Scientist: The target is an Ig-like C2-type domain of the human macrophage colony-stimulating factor 1 receptor: AYLNLSSEQNLIQEVTVGEGLNLKVMVEAYPGLQGFNWTYLGPFSDHQPEPKLANATTKDTYRHTFTLSLPRLKPSEAGRYSFLARNPGGWRALTFELTLR

The starting nanobody, numbered sequentially along its chain, is: QVQLAESGGGLVQPGGSLRLSCSASGGGLRPNEEGWYRQAPGKQRELVASIFLTSSGGTNYADSVKGRFTISRDNVEKRVYLEMNNLKPEDTAVYYCNARVATTQYWGQGTQVTVSS

Backbone model:
């Protein structure tokens, strides 16, 4: 069993209020995923943002791309975001940090 | 400081039911995943059930409890529950609440569940 998370993006990004933003995690998993999600870790809001989420399934049943989309970034949406996934082999997480320009 | 607290354990006869509850105190906890683990004497701690809190995550169950146990979460009260039905002596263990926030895990102190005649 294996579970690998990666991103082509820098995990620490400088971002601009009002612009659109997409965070993408590529997942390789065998056996397939048992669960996954994004969570906002703060610190600029106590609420989870309501981003648009997209799951792109590749032709391979063991490769996925998960996207967190913030179409018009608010200051309260800066900070850290974690993606976590689990399969029978365990769990992995990837954390992005968004710093305001 | 975040603390997890379990409740709802106890002694029950085979075939009976219990509902475990877990809450977080200290505020600010924003888990990716919450769940229940159990540990019987002389055995390793094992996952019983887990739930992903947002989006299209999912629930996950150990094979030994599928169809008998149900995990759920009240997102307003930030409580996770384990409904345990048709309990068997093999379910006897200390049950622990767990929360995963990125690479960090938080554990409760555990609650005893004993299934015996």
């Amino acid at each position: 069993a294996y579970l690998n998370l990666s991103s082509e993006q820098n995990l620490i990004q400088e971002v601009t209020v009002g612009e659109g933003l997409n965070l993408k995690v590529m997942v390789e998993a065998y056996p397939g995923l048992q669960g996954f999600n994004w969570t906002y870790l703060g610190p600029f809001s106590d609420h989870q943002p309501e981003p648009k989420l997209a799951n792109a399934t590749t032709k391979d049943t063991y490769r996925h791309t998960f996207t967190l989309s913030l179409p018009r970034l608010k200051p309260s949406e800066a900070g850290r975001y974690s993606f976590l996934a689990r399969n029978p082999g365990g769990w992995r997480a990837l954390t992005f940090e968004l710093t305001l320009r | 400081q975040v603390q997890l607290a379990e409740s709802g354990g106890g002694l029950v006869q085979p075939g009976g039911s219990l509902r475990l509850s877990c809450s977080a105190s200290g505020g600010g906890l924003r888990p990716n995943e919450e769940g229940w683990y159990r540990q019987a004497p002389g055995k390793q701690r094992e996952l019983v059930a887990s739930i992903f809190l947002t989006s299209s995550g999912g629930t996950n169950y150990a094979d030994s409890v599928k169809g008998r146990f149900t995990i759920s979460r009240d997102n307003v009260e930030k409580r996770v529950y384990l409904e345990m039905n048709n309990l068997k002596p093999e379910d006897t263990a200390v049950y622990y609440c767990n929360a995963r926030v990125a690479t960090t895990q938080y554990w409760g102190q555990g609650t005893q569940v004993t299934v015996s005649s």

How does it sit?

Colleague: All structures and effects on binding here come from prediction, not laboratory measurement. The binder lies mainly against the target's strands. In CDR1, R30 forms a salt bridge with target loop residue D46, N32 hydrogen-bonds to target N37 and S82, and E33 pairs with target R86. F52 in CDR2 covers target G35, F36, N37, L84 and R86, while R100 and Q105 in CDR3 rest on target W91.

Scientist: Would you expect S55N with Q105L to loosen its hold?

Colleague: Yes, the predicted hold loosens greatly, and no reliable pose emerges. S55 in CDR2 has no steady contact to lose, and Q105 lies against target W91. The contacts don't reveal which substitution is responsible.

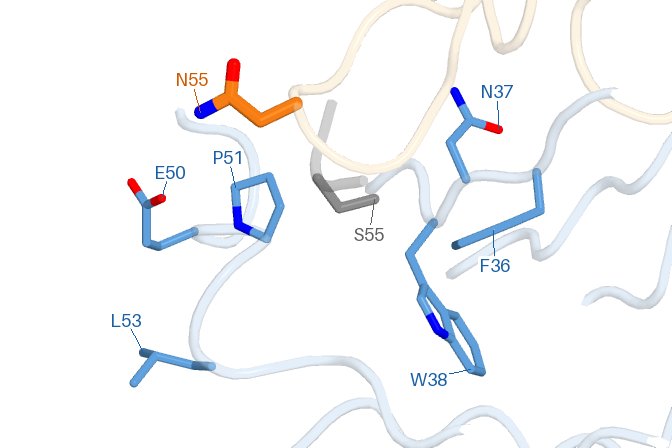
S55N near target F36, N37 and E50, with the old side chain gray, the new one orange and target residues blue. Each close-up shows one of several predicted models, with close polar atoms joined by dashes; the description keeps to bonds found in a majority of the models.

Scientist: With N32Q and Q105E, is binding tightened or loosened?

Colleague: Tightened, by the look of the model, so this variant becomes the parent. Q32 keeps the asparagine's hydrogen bonds, adds one to the backbone of target N37 and packs against that residue, plausibly thanks to its extra methylene. E105 still rests on target W91. Either substitution could contribute.

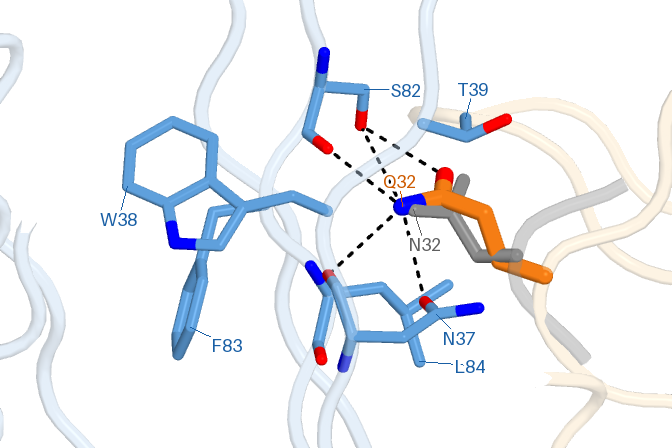
N32Q beside target N37, T39, S82 and L84.

Scientist: Does the F52K and T54V variant bind more tightly than the parent?

Colleague: No; predicted binding is far weaker, with no convincing pose. Lysine would put a positive charge where the ring covers target L84 and R86, and valine removes a hydroxyl beside target N37. I suspect the lost ring, but both CDR2 positions change together.

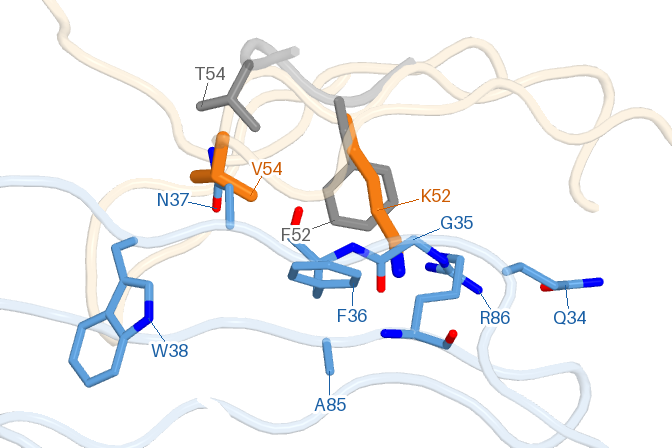
F52K and T54V, laid onto the parent's pose, near target F36, N37 and R86.

Scientist: Is the variant with E33G and T104K a tighter or a looser binder?

Colleague: Looser, in the prediction. Glycine gives up the salt bridge to target R86 and only grazes target L84 and W91. Framework Y37 also loses its hydrogen bond to that arginine. In CDR3, T104 merely brushes target W91 and K104 makes no lasting contact, so the lost charge pair seems the likelier cause.

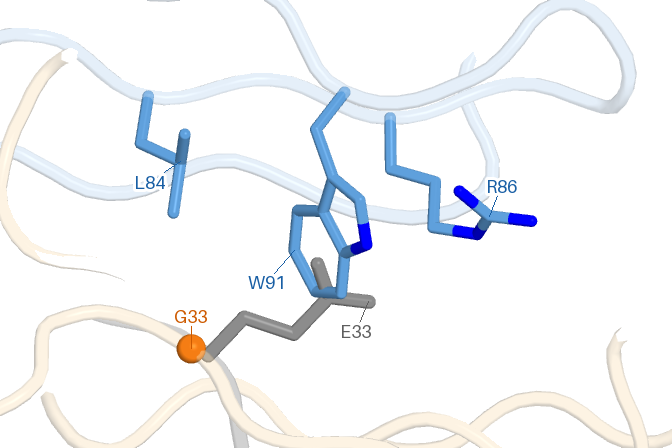
E33G beside target L84, R86 and W91.

Scientist: Is binding gained or reduced with R30Q and R100L?

Colleague: Reduced, as modelled. Glutamine loses the salt bridge to target D46 and the hydrogen bonds to nearby target backbone. L100 packs against target L84 and W91 and removes a positive charge near target R86, but any benefit apparently falls short.

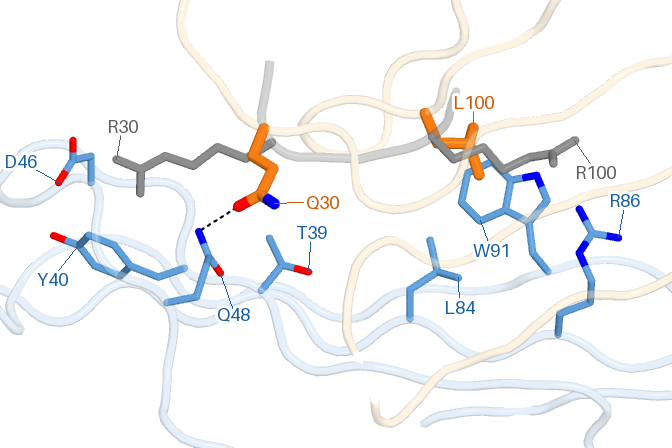
R30Q and R100L with target D46, Q48, L84 and W91.

Scientist: Would you expect R30T with E33I to loosen the hold?

Colleague: Yes, the computed hold is much looser, and the pose is uncertain. Neither new side chain is charged, so the CDR1 salt bridges to target D46 and R86 both become impossible, which may explain it.

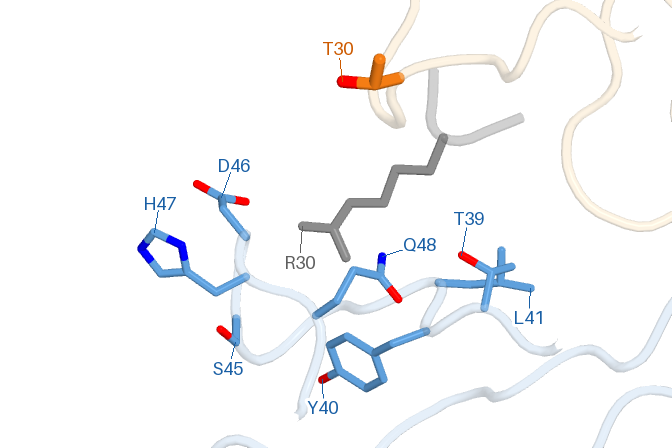
R30T, laid onto the parent's pose, near target L41, S45 and D46.

Scientist: With R100K alone, is binding tightened or loosened?

Colleague: Tightened, the prediction says, and it carries forward. Lysine keeps the contact with target W91 and adds target L84, though its charge remains near target R86. Its slimmer tip may fit better, but arginine also reaches that leucine in the starting design, so contacts are only a partial explanation.

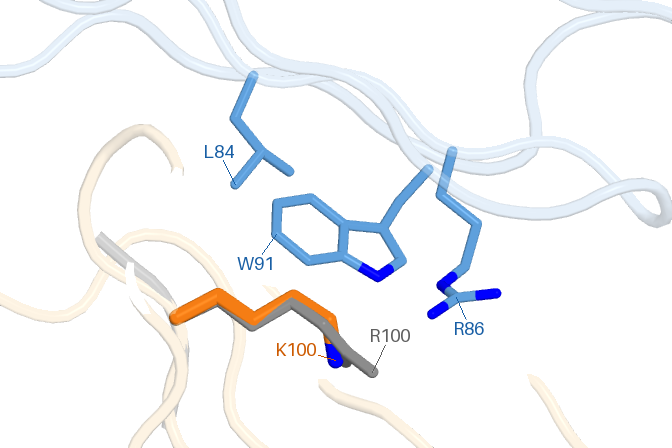
R100K beside target L84, R86 and W91.

Scientist: Does the G58T and K100Y variant bind more tightly than the parent?

Colleague: No; binding is predicted to be much weaker, without a dependable pose. Tyrosine may be too bulky for the lysine's place against target L84 and W91. G58 in CDR2 makes no steady contact, but threonine could restrict its backbone.

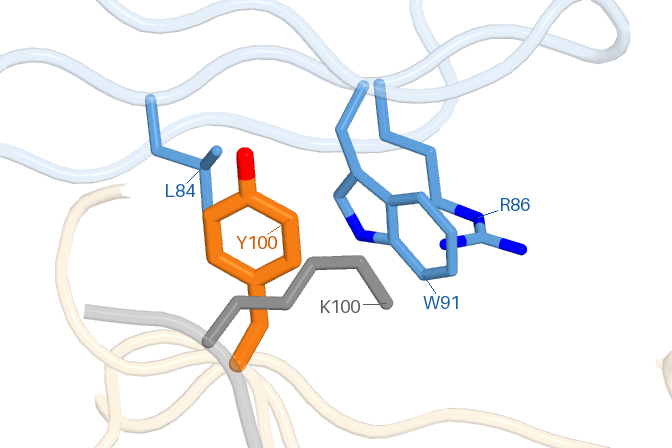
K100Y near target L84, R86 and W91.

Scientist: Is the variant with L53I and A102I tighter or looser?

Colleague: Far looser in the model, which settles on no credible pose. L53 in CDR2 only brushes target N37. A102 in CDR3 lightly touches target L41, S82, L84, W91, A93 and T95, so isoleucine could crowd that spot, though it isn't tested alone.

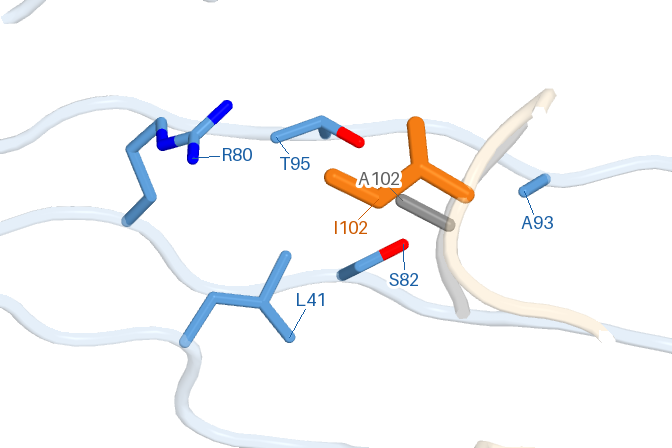
A102I near target L41, S82, A93 and T95.

Scientist: Is binding gained or reduced with T54W and K100V?

Colleague: Sharply reduced, by prediction. T54 skims target F36 and N37, whereas tryptophan lies against target T39 and Q48. V100 still contacts target L84 and W91, but binder Q32 loses its packing and side-chain hydrogen bonds with target N37. The large ring may disturb that network.

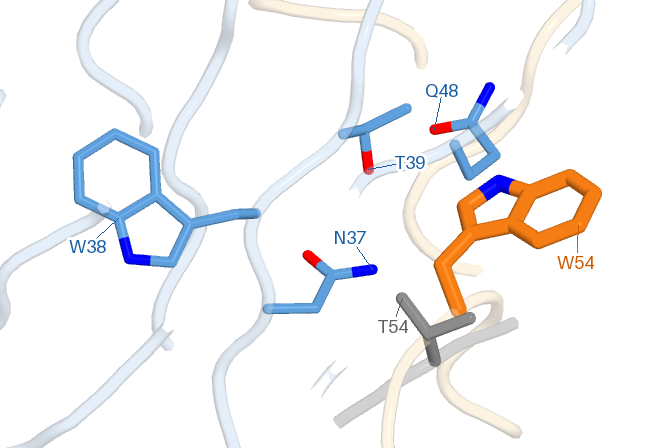
T54W near target N37, T39 and Q48, with the old binder laid onto the new pose.

Scientist: Would you expect F52S with S55L to loosen the hold?

Colleague: Yes, it is expected to loosen severely, with no trustworthy pose. Serine cannot cover the target surface from G35 and F36 to L84 and R86 as phenylalanine does. Leucine also adds bulk where S55 grazes target F36 and N37, so the cause may be shared.

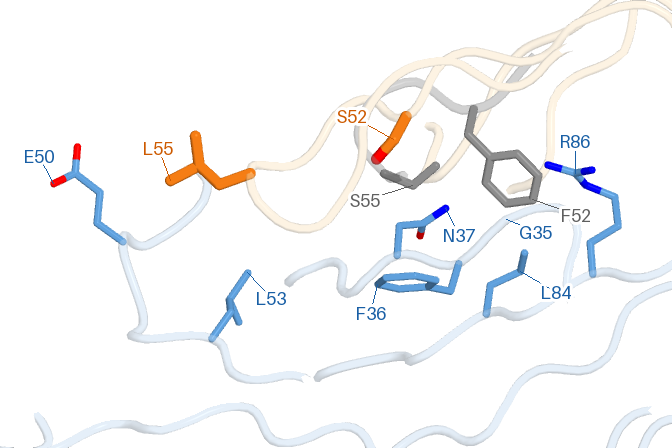
F52S and S55L near target F36, N37, L84 and R86.

Scientist: With L53R and T103S, is binding tightened or loosened?

Colleague: Tightened, going by the model, and this is the new parent. Position 53 goes from brushing target N37 to hydrogen-bonding with it through the binder's backbone, and binder R30 gains contact with target Q48. In CDR3, S103 touches target W91 and A93 as lightly as threonine does. A small loop adjustment may be responsible, since the new arginine shows no salt bridge.

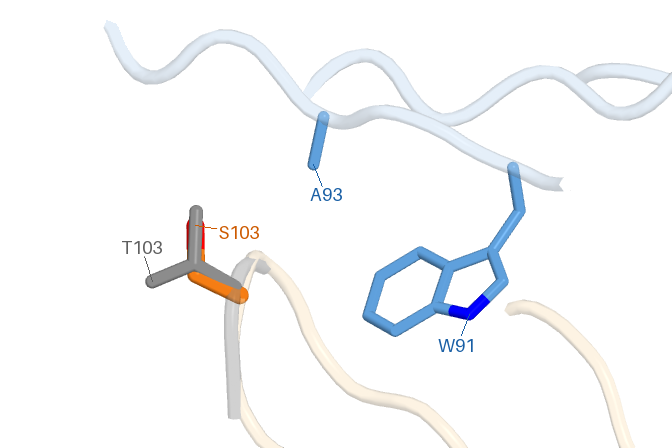
T103S beside target W91 and A93.

Scientist: Does the Q32N and K100R variant bind more tightly than the parent?

Colleague: No; computed binding is far weaker with these starting residues restored. N32 loses packing on target N37 and side-chain hydrogen bonds to the backbone of target N37 and S82, and binder R53 loses its bond too. R100 makes the same contacts as lysine. Binder R30 gains hydrogen bonds to target backbone, apparently without compensating.

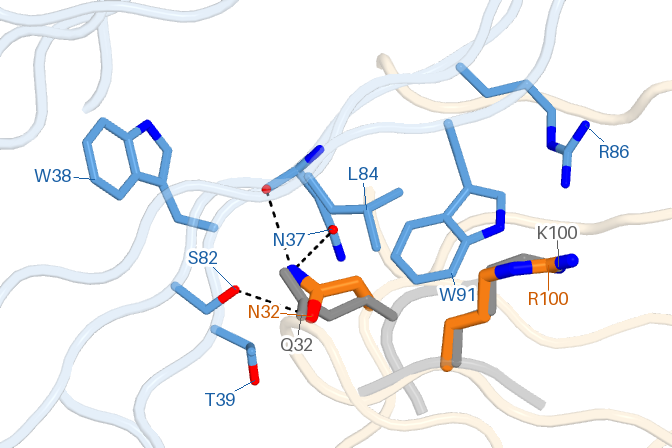
Q32N and K100R with target N37, S82, L84 and W91.

Scientist: Is the variant with L29N and P31I tighter or looser?

Colleague: Tighter, as predicted, so both CDR1 substitutions are kept. L29 has no steady contact, but N29 hydrogen-bonds to target T39, Q48 and the backbone of D46, suggesting that an amide suits this polar edge. Binder R30 now engages target L41, and binder T54 bonds to target N37. Neither residue at 31 makes steady contact, though removing proline could let the loop resettle.

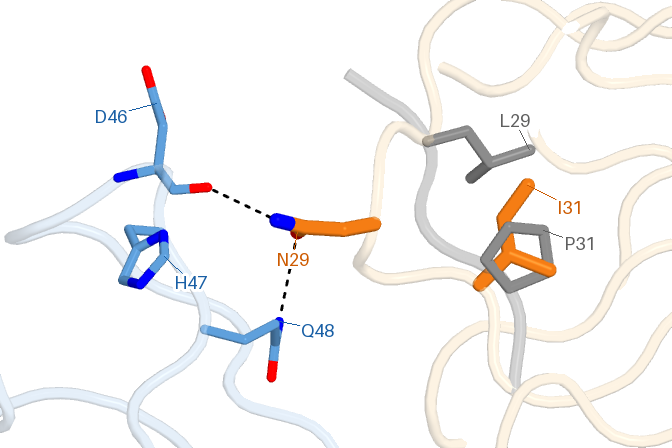
L29N near target D46, H47 and Q48, with the old binder laid onto the new pose.

Scientist: Is binding gained or reduced with R30N?

Colleague: Reduced, in the model. Asparagine still lies against target L41, but loses the hydrogen bond to its backbone and the salt bridge to target D46. Binder N29 also loses a hydrogen bond to target Q48. This lone substitution suggests that arginine's reach and charge matter here.

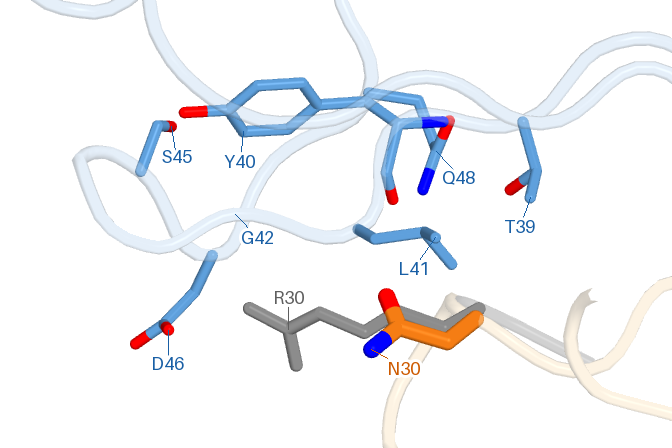
R30N near target L41, D46 and Q48.

Scientist: Would you expect R30F with S50Y to loosen the hold?

Colleague: Yes, the predicted hold loosens considerably. F30 packs against target Y40 and L41 but cannot pair with D46. In CDR2, S50 only grazes target R86, while tyrosine packs on it and hydrogen-bonds to target Q34. Those gains apparently don't offset the lost salt bridge and the reduced contacts of binder N29 and Q32.

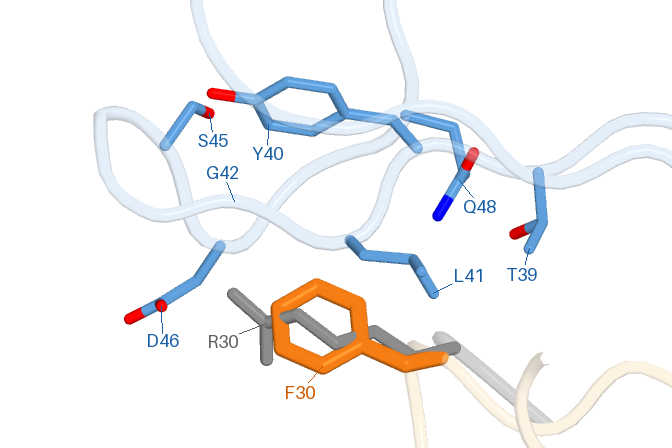
R30F near target Y40, L41 and D46.

Scientist: Which design is best overall?

Colleague: The parent carrying L29N, P31I, N32Q, L53R, R100K, T103S and Q105E. It has a confidently modelled interface and is predicted to bind far better than the start: QVQLAESGGGLVQPGGSLRLSCSASGGGNRIQEEGWYRQAPGKQRELVASIFRTSSGGTNYADSVKGRFTISRDNVEKRVYLEMNNLKPEDTAVYYCNAKVASTEYWGQGTQVTVSS

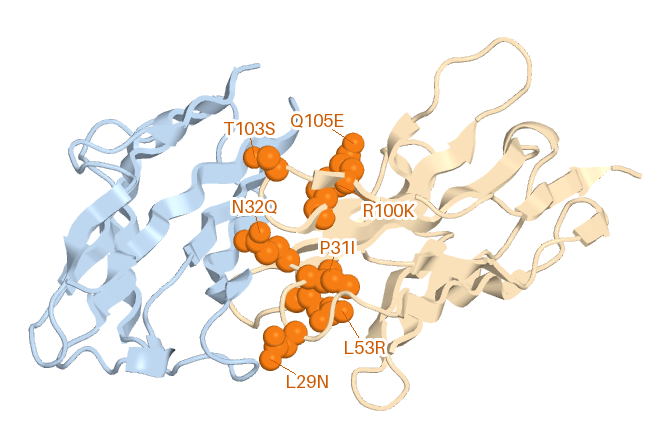
The final complex, with the target pale blue, the binder pale orange and side chains that differ from the start as orange spheres.

Scientist: What does this target want from a binder?

Colleague: The predictions favor a polar CDR1: asparagine at 29 for target T39 and Q48, arginine at 30 for target D46, glutamine at 32 for target N37 and S82, and glutamate at 33 for target R86. They also favor phenylalanine at 52 across the strands and lysine over arginine at 100, against target L84 and W91.

They argue against giving up either salt bridge or the ring at 52, and against bulky replacements at 50, 54, 55 or 102. Only the preferences at 30 and 100 rest on single substitutions; the others are inferred from pairs.